# Reshaping a nanobody against SKA complex subunit 1

The target is SKA complex subunit 1: MRGRLTLAQINTTLQALHAAAASKYKILHQNPKSMPTAVCSLYHRFQEEETKETKGEIFVVEADLKEFTQLKMDKRFHTILNVLRHCQRVREVRGGRLVRYVLC

The starting binder is a nanobody, numbered sequentially along its chain: QVQLQESGGGLVQAGGSLRLSCAASGSISSFNVMGWYRQAPGKQRELVAHSTIGGTTFYADSVKGRFTISRDNAKNTVYLQMNSLKPEDTAVYYCNAFYLDRSLRYYDYWGQGTQVTVSS

Every structure and every change in binding described here is a computer prediction, and none has been measured.

## CDR1 and CDR3 along the target helix

The first trial puts leucine in place of the binder's Val33, a CDR1 residue that rests against target Lys26. Once this variant is adopted, the binder is predicted to hold the target far more loosely. Leucine meets target Ala22 and Ser23 instead, and binder Thr56 loses its hydrogen bond to the backbone of target Glu67. The longer side chain probably nudges the whole binder out of register. The starting design remains our template, the best design so far, on which each trial builds.

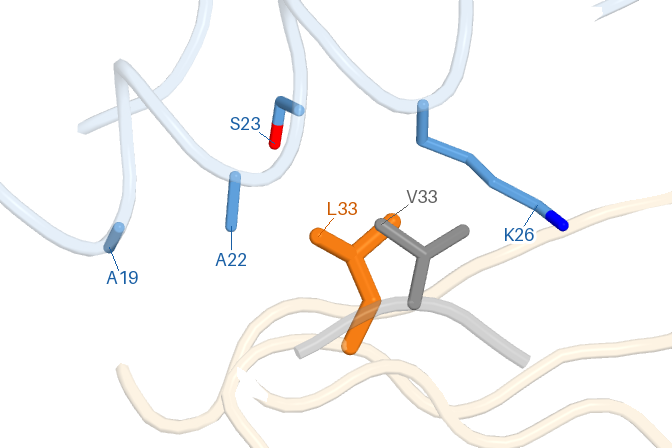
Leucine in place of Val33 near target Ala22, Ser23 and Lys26, with the old side chain gray, the new one orange and the target's residues blue. Each close-up shows one of several predicted models, with close polar atoms joined by dashes; some don't hold up in repeat predictions, and the text doesn't count them.

Next comes isoleucine in place of Phe98, whose ring in CDR3 lies against target Ala22, Tyr25 and Lys26. The resulting binder is predicted to be much looser than the template, and it has no reliable placement on the target. Both side chains are hydrophobic, but a branched one probably cannot cover this stretch of helix as a flat ring does.

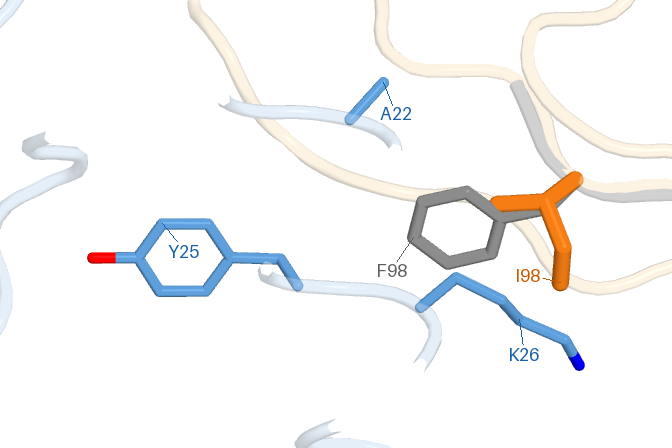
Isoleucine in place of Phe98, overlaid on the template's pose, with target Ala22, Tyr25 and Lys26.

Now we take two CDR3 substitutions together: arginine in place of Leu104, which touches target Leu103 and Cys104, and phenylalanine in place of Asp108, which forms a salt bridge with target Lys26 and leans on His29. In this model, the pair appears to leave the binder far worse at binding. No dependable pose emerges. A charge arrives at a greasy contact while another leaves a salt bridge, and either could be responsible.

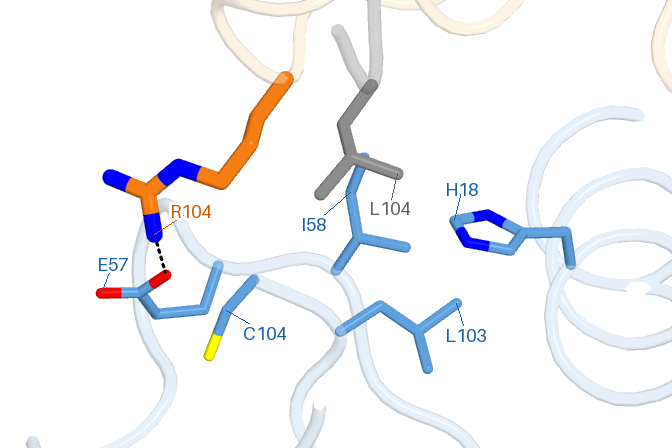
Arginine in place of Leu104, with target Ile58, Leu103 and Cys104.

Back at the contact with target Lys26, we put serine in place of Val33, along with phenylalanine in place of Asp101, a CDR3 residue that only grazes target His18. These substitutions leave a much weaker predicted binder, whose position is uncertain. Serine offers less nonpolar surface than valine, which may matter, though we cannot separate its effect from that of the new ring.

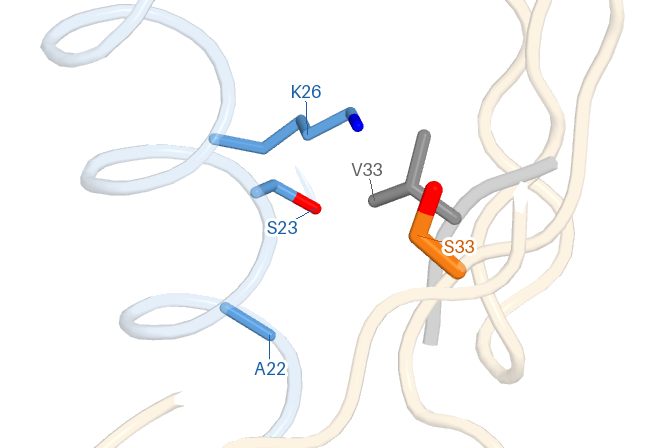
Serine in place of Val33, with target Ala22, Ser23 and Lys26.

## CDR2 and the flanks of CDR3

In CDR2, we try arginine in place of Gly54, which just brushes target Phe68 and Gln70. With this variant, the binder is expected to grip far more loosely. Arginine only skims target Ala19 and Phe68, while binder Thr56 comes away from that phenylalanine and binder Leu47 from target Pro36. The large side chain seems to disturb the fit without supplying a firm contact of its own.

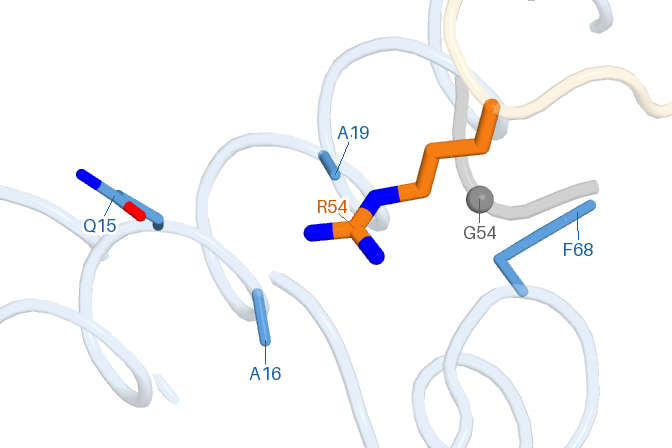
Arginine in place of Gly54, with target Gln15, Ala16, Ala19 and Phe68.

The next trial evaluates phenylalanine in place of Leu100. This CDR3 leucine nestles against target His18, Ala21 and Ala22, and its backbone hydrogen-bonds to the histidine. The computed result is a far looser binder than the template, with no trustworthy pose. Alanines let a partner come very close to a helix, and a rigid ring may not fit at that distance.

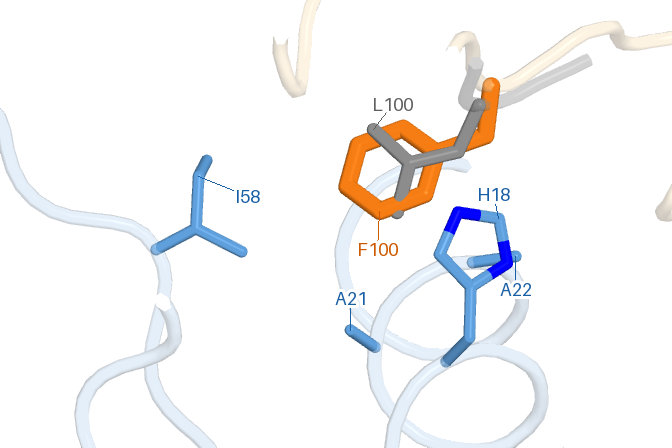
Phenylalanine in place of Leu100, with target His18, Ala21, Ala22 and Ile58.

Consider histidine in place of both Leu100, beside those same alanines, and Asp108, the partner of target Lys26. The model suggests that this leaves the binder much worse at binding, and it cannot place the variant with confidence. Position 100 again receives a ring and position 108 loses its negative charge, so there are two plausible causes.

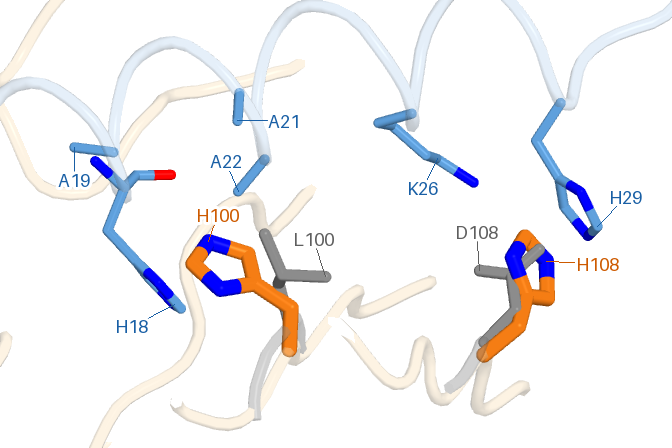
Histidines in place of Leu100 and Asp108, overlaid on the template's pose, with target His18, Ala21, Ala22, Lys26 and His29.

Further along CDR3, we put glutamine in place of Tyr106, which sits against target His29 and Ile58. This leaves about an equally good binder in the prediction, so the template stays. Glutamine lies along target Tyr25 and hydrogen-bonds to His29, while binder Leu104 picks up the contact with target Ile58. The new interactions apparently make up for the missing ring.

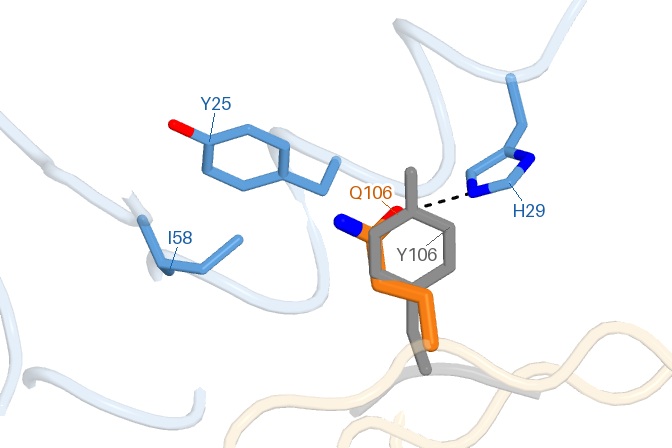
Glutamine in place of Tyr106, with target Tyr25, His29 and Ile58.

Now comes tyrosine in place of Phe58, the CDR2 residue that covers target Val39, Leu42 and Phe68, together with serine in place of the salt-bridging Asp108. Once both are in, predicted binding is far looser. Neither new residue keeps a stable contact, and binder Tyr37 and Thr56 also lose some packing. A hydroxyl may be unwelcome in that oily patch, but the lost charge could equally explain the result.

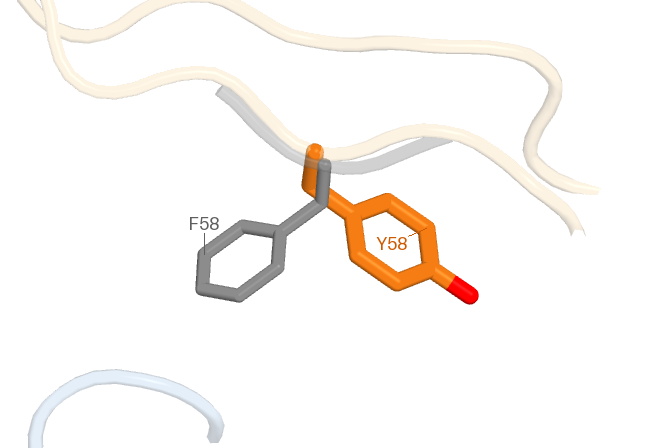
Tyrosine in place of Phe58, with the old binder overlaid on the new pose and no target residue near enough to draw.

We then combine phenylalanine in place of Leu100, at target His18, Ala21 and Ala22, with glycine in place of Asp108, at target Lys26 and His29. The resulting binder is modelled as looser than the template. It docks differently, with Phe100 on target Val39 and Leu42 and no lasting contact from Gly108. The ring seems to find another hydrophobic surface, which tells us little about its fit at the original site.

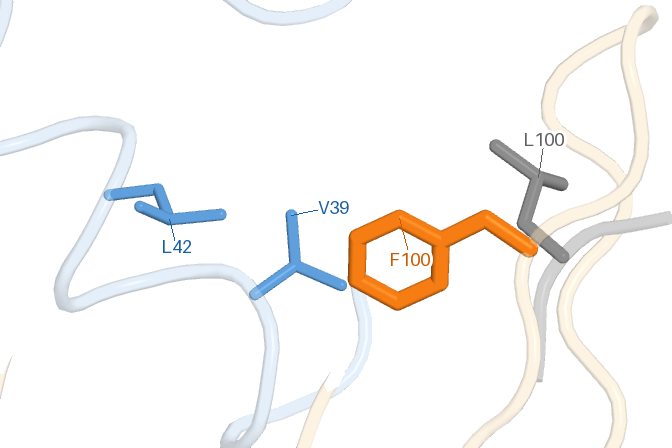
Phenylalanine in place of Leu100, with the old binder overlaid on the new pose, beside target Val39 and Leu42.

## The rim and the aromatic contacts

Here are two substitutions at the rim: phenylalanine in place of Tyr59 in CDR2, which scarcely reaches target Pro36, and serine in place of Asp101, in faint contact with target His18. In this model, they appear to leave the binder better at binding, and the variant becomes the template. Phe59 remains peripheral, but Ser101 makes a backbone hydrogen bond to target His18, and binder Tyr106 gains contact with target Tyr25. CDR3 may be settling more snugly, although neither substitution can claim the credit alone.

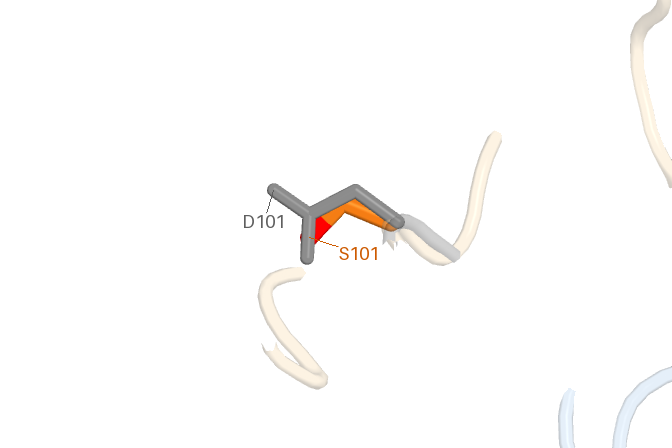
Serine in place of Asp101, with no target residue near enough to draw.

On this template we try aspartate in place of Phe98 and tyrosine in place of Leu100, two residues that together cover the target helix from His18 to Lys26. The pair leaves a far weaker binder by prediction, with no settled pose. Aspartate strips away a broad nonpolar face and tyrosine adds bulk beside the alanines, both in keeping with the earlier single substitutions here.

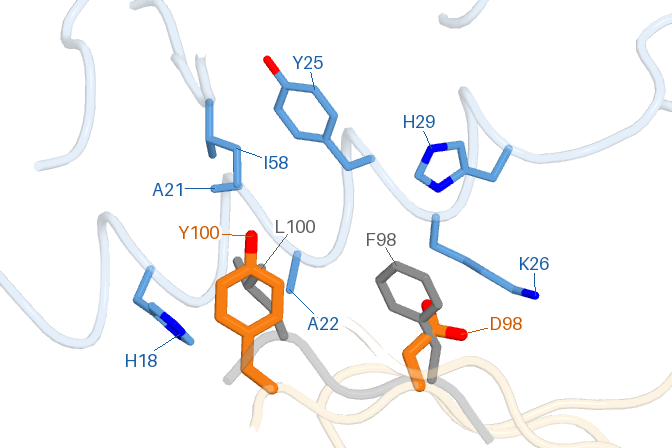
Aspartate in place of Phe98 and tyrosine in place of Leu100, overlaid on the template's pose, with target His18, Ala22, Tyr25 and Lys26.

Next is phenylalanine in place of Tyr106, which now touches target Tyr25, His29 and Ile58. With this substitution, the binder is predicted to hold on more tightly, and we carry it forward. The ring keeps the same partners. Binder Leu100 gains target Ile58, but gives up Ala21 and its hydrogen bond to His18. Perhaps the hydroxyl was a burden, since it is a poor partner for a nonpolar surface, whereas the glutamine tried earlier had a hydrogen bond to offset its polarity.

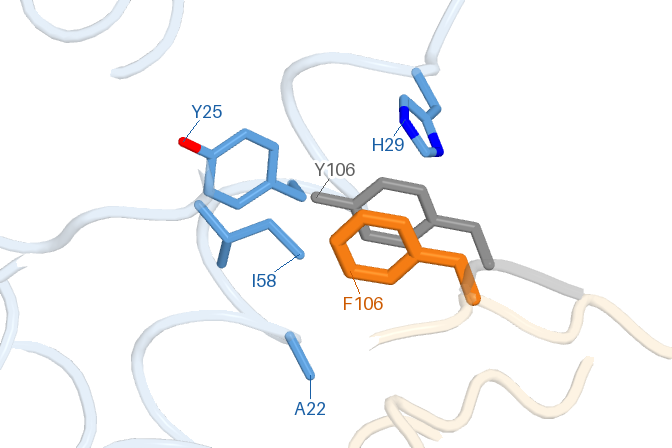
Phenylalanine in place of Tyr106, with target Tyr25, His29 and Ile58.

Staying in CDR3, we put tryptophan in place of Asn96, which hydrogen-bonds to target Lys26, and asparagine in place of Leu104, at target Leu103 and Cys104. The resulting binder is expected to be much looser than the template, and its placement is unreliable. A small polar contact turns bulky and a hydrophobic contact turns polar. Either mismatch might be enough.

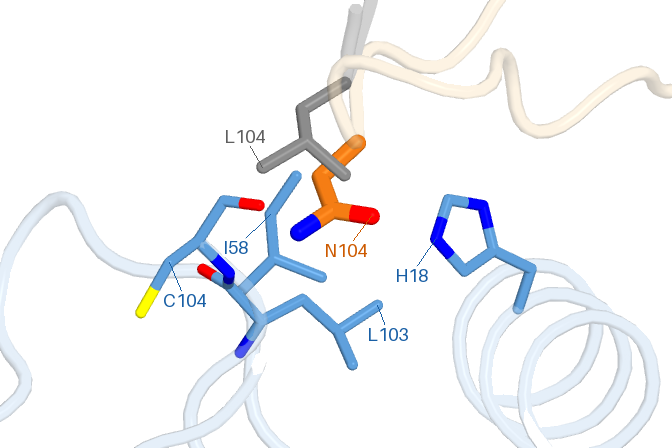
Asparagine in place of Leu104, overlaid on the template's pose, with target Ile58, Leu103 and Cys104.

Then we have aspartate in place of Asn32, a CDR1 residue against target Ala22, and tryptophan in place of Phe98, which by now spans target Ala22, Tyr25, Lys26 and His29. In the model, these leave the binder better at binding, and both enter the template. Asp32 stays on the alanine. Trp98 keeps the old ring's partners and adds a hydrogen bond to the backbone of target Ala22. Binder Asp108 gains a hydrogen bond to target His29, while binder Phe106 loses that histidine and Leu100 loses target Ile58. Tryptophan's combination of a flat face and a hydrogen-bond donor is an attractive explanation, but Asp32 may contribute too.

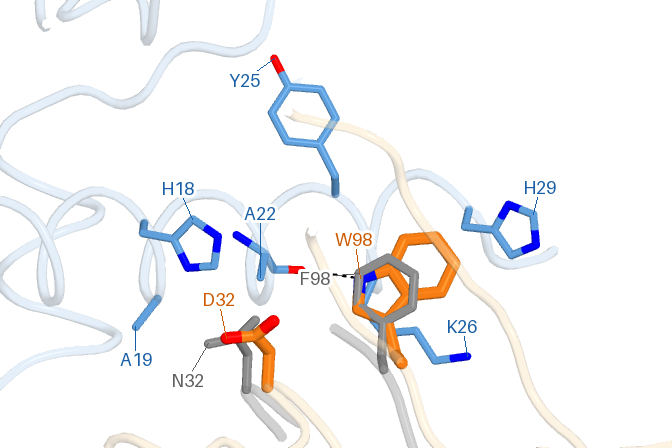
Tryptophan in place of Phe98 and aspartate in place of Asn32, with target Ala22, Tyr25, Lys26 and His29.

## The salt bridge and the CDR2 patch

Now take glutamate in place of Asp108, which pairs with target Lys26 and hydrogen-bonds to His29. This leaves a much weaker predicted binder. The salt bridge survives, but the bond to the histidine does not. Charge alone is apparently insufficient, and the extra carbon probably puts the carboxylate where it cannot serve both partners.

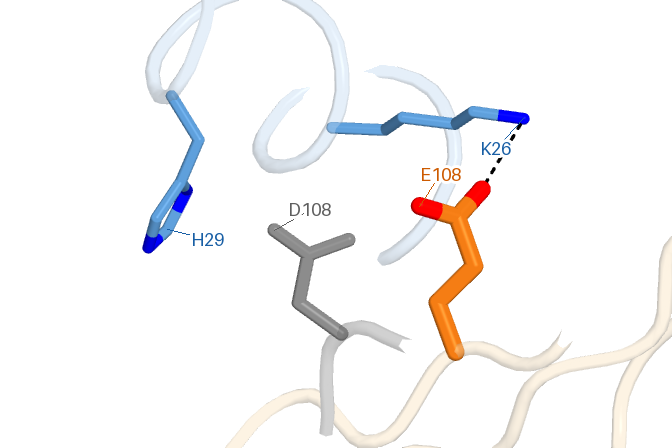
Glutamate in place of Asp108, with target Lys26 and His29.

At the same contact with target Lys26 and His29, we try tyrosine in place of Asp108. Once it is adopted, the computed binding is far looser, and no convincing pose is found. Tyrosine has neither the charge nor the short reach that this site seems to need.

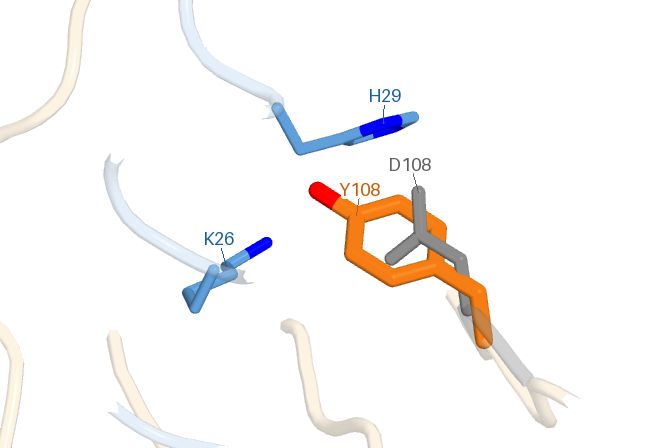
Tyrosine in place of Asp108, overlaid on the template's pose, with target Lys26 and His29.

Another trial pairs leucine in place of Gly54, at the fringe of target Phe68 and Gln70, with tyrosine in place of Phe106, which lies on target Tyr25 and Ile58. The resulting binder is predicted to be looser than the template. Leucine reaches target Ala16, Ala19 and Thr69, and tyrosine regains target His29. However, binder Thr56 loses its hydrogen bond to target Glu67, and binder Asp108 loses its bond to His29. The added packing seems not to repay those losses, though the trial also undoes an earlier gain at position 106, so we cannot blame leucine alone.

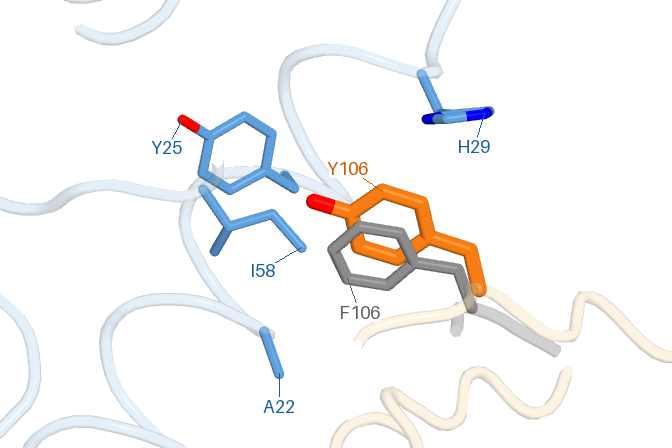
Tyrosine in place of Phe106, with target Tyr25, His29 and Ile58.

We also test tyrosine in place of Phe58, now against target Ile27, Val39, Leu42 and Phe68, with serine in place of Asn96, a hydrogen-bond partner of target Lys26. In this model, the pair appears to leave the binder far worse at binding, without a credible pose. The hydroxyl may again clash with the oily patch, or serine may be too short to reach the lysine.

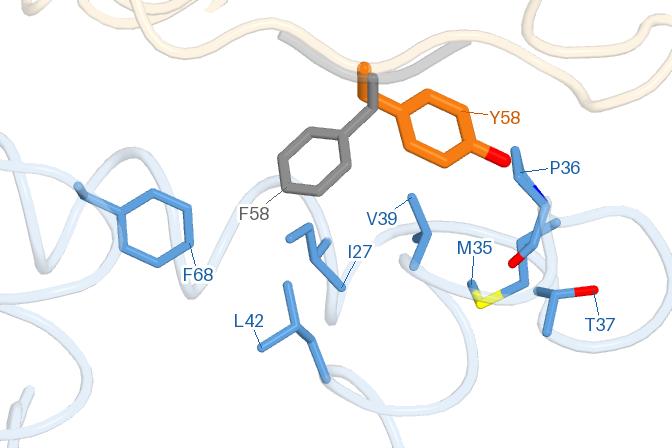
Tyrosine in place of Phe58, overlaid on the template's pose, with target Ile27, Val39, Leu42 and Phe68.

## What the target wants

The best design overall carries Asp32, Phe59, Trp98, Ser101 and Phe106. It is predicted to bind far better than the starting nanobody, and its interface is modelled with confidence.

Its sequence is: QVQLQESGGGLVQAGGSLRLSCAASGSISSFDVMGWYRQAPGKQRELVAHSTIGGTTFFADSVKGRFTISRDNAKNTVYLQMNSLKPEDTAVYYCNAWYLSRSLRFYDYWGQGTQVTVSS

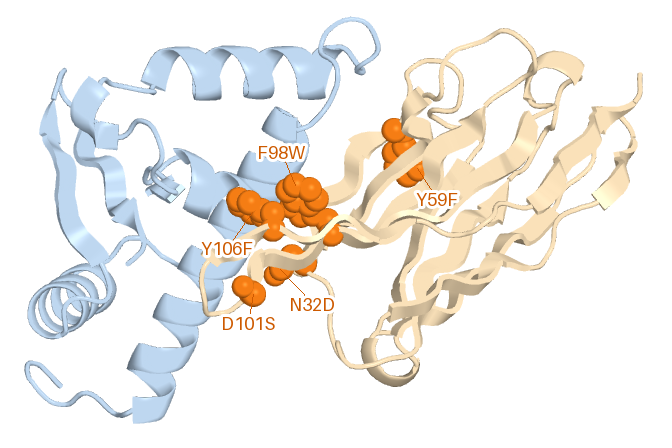
The whole final complex, with the target pale blue, the binder pale orange and the side chains that differ from the start as orange spheres.

The predictions favor a binder built around target Lys26. On the binder, that means a compact valine at 33, a hydrogen-bonding asparagine at 96, a broad aromatic ring at 98 and a short acid at 108, where aspartate also reaches target His29.

Around that center, they favor nonpolar side chains of the right shape: leucine at 100 against target His18 and Ala22, leucine at 104 against target Leu103 and Cys104, and phenylalanine at 106 against target Tyr25 and Ile58. Binder Phe58 covers the patch around target Val39, Leu42 and Phe68. The evidence for positions 58, 96 and 104 comes only from paired substitutions. Binder Tyr37, Thr56 and Asp61 supply hydrogen bonds to target Gln30, Glu67 and Thr37, though no trial changes them.

The predictions argue against extra bulk at 33 or 54, a ring at 100, losing the ring at 98, and lengthening or neutralizing Asp108. What they favor is modest adjustment that preserves the contacts around the lysine.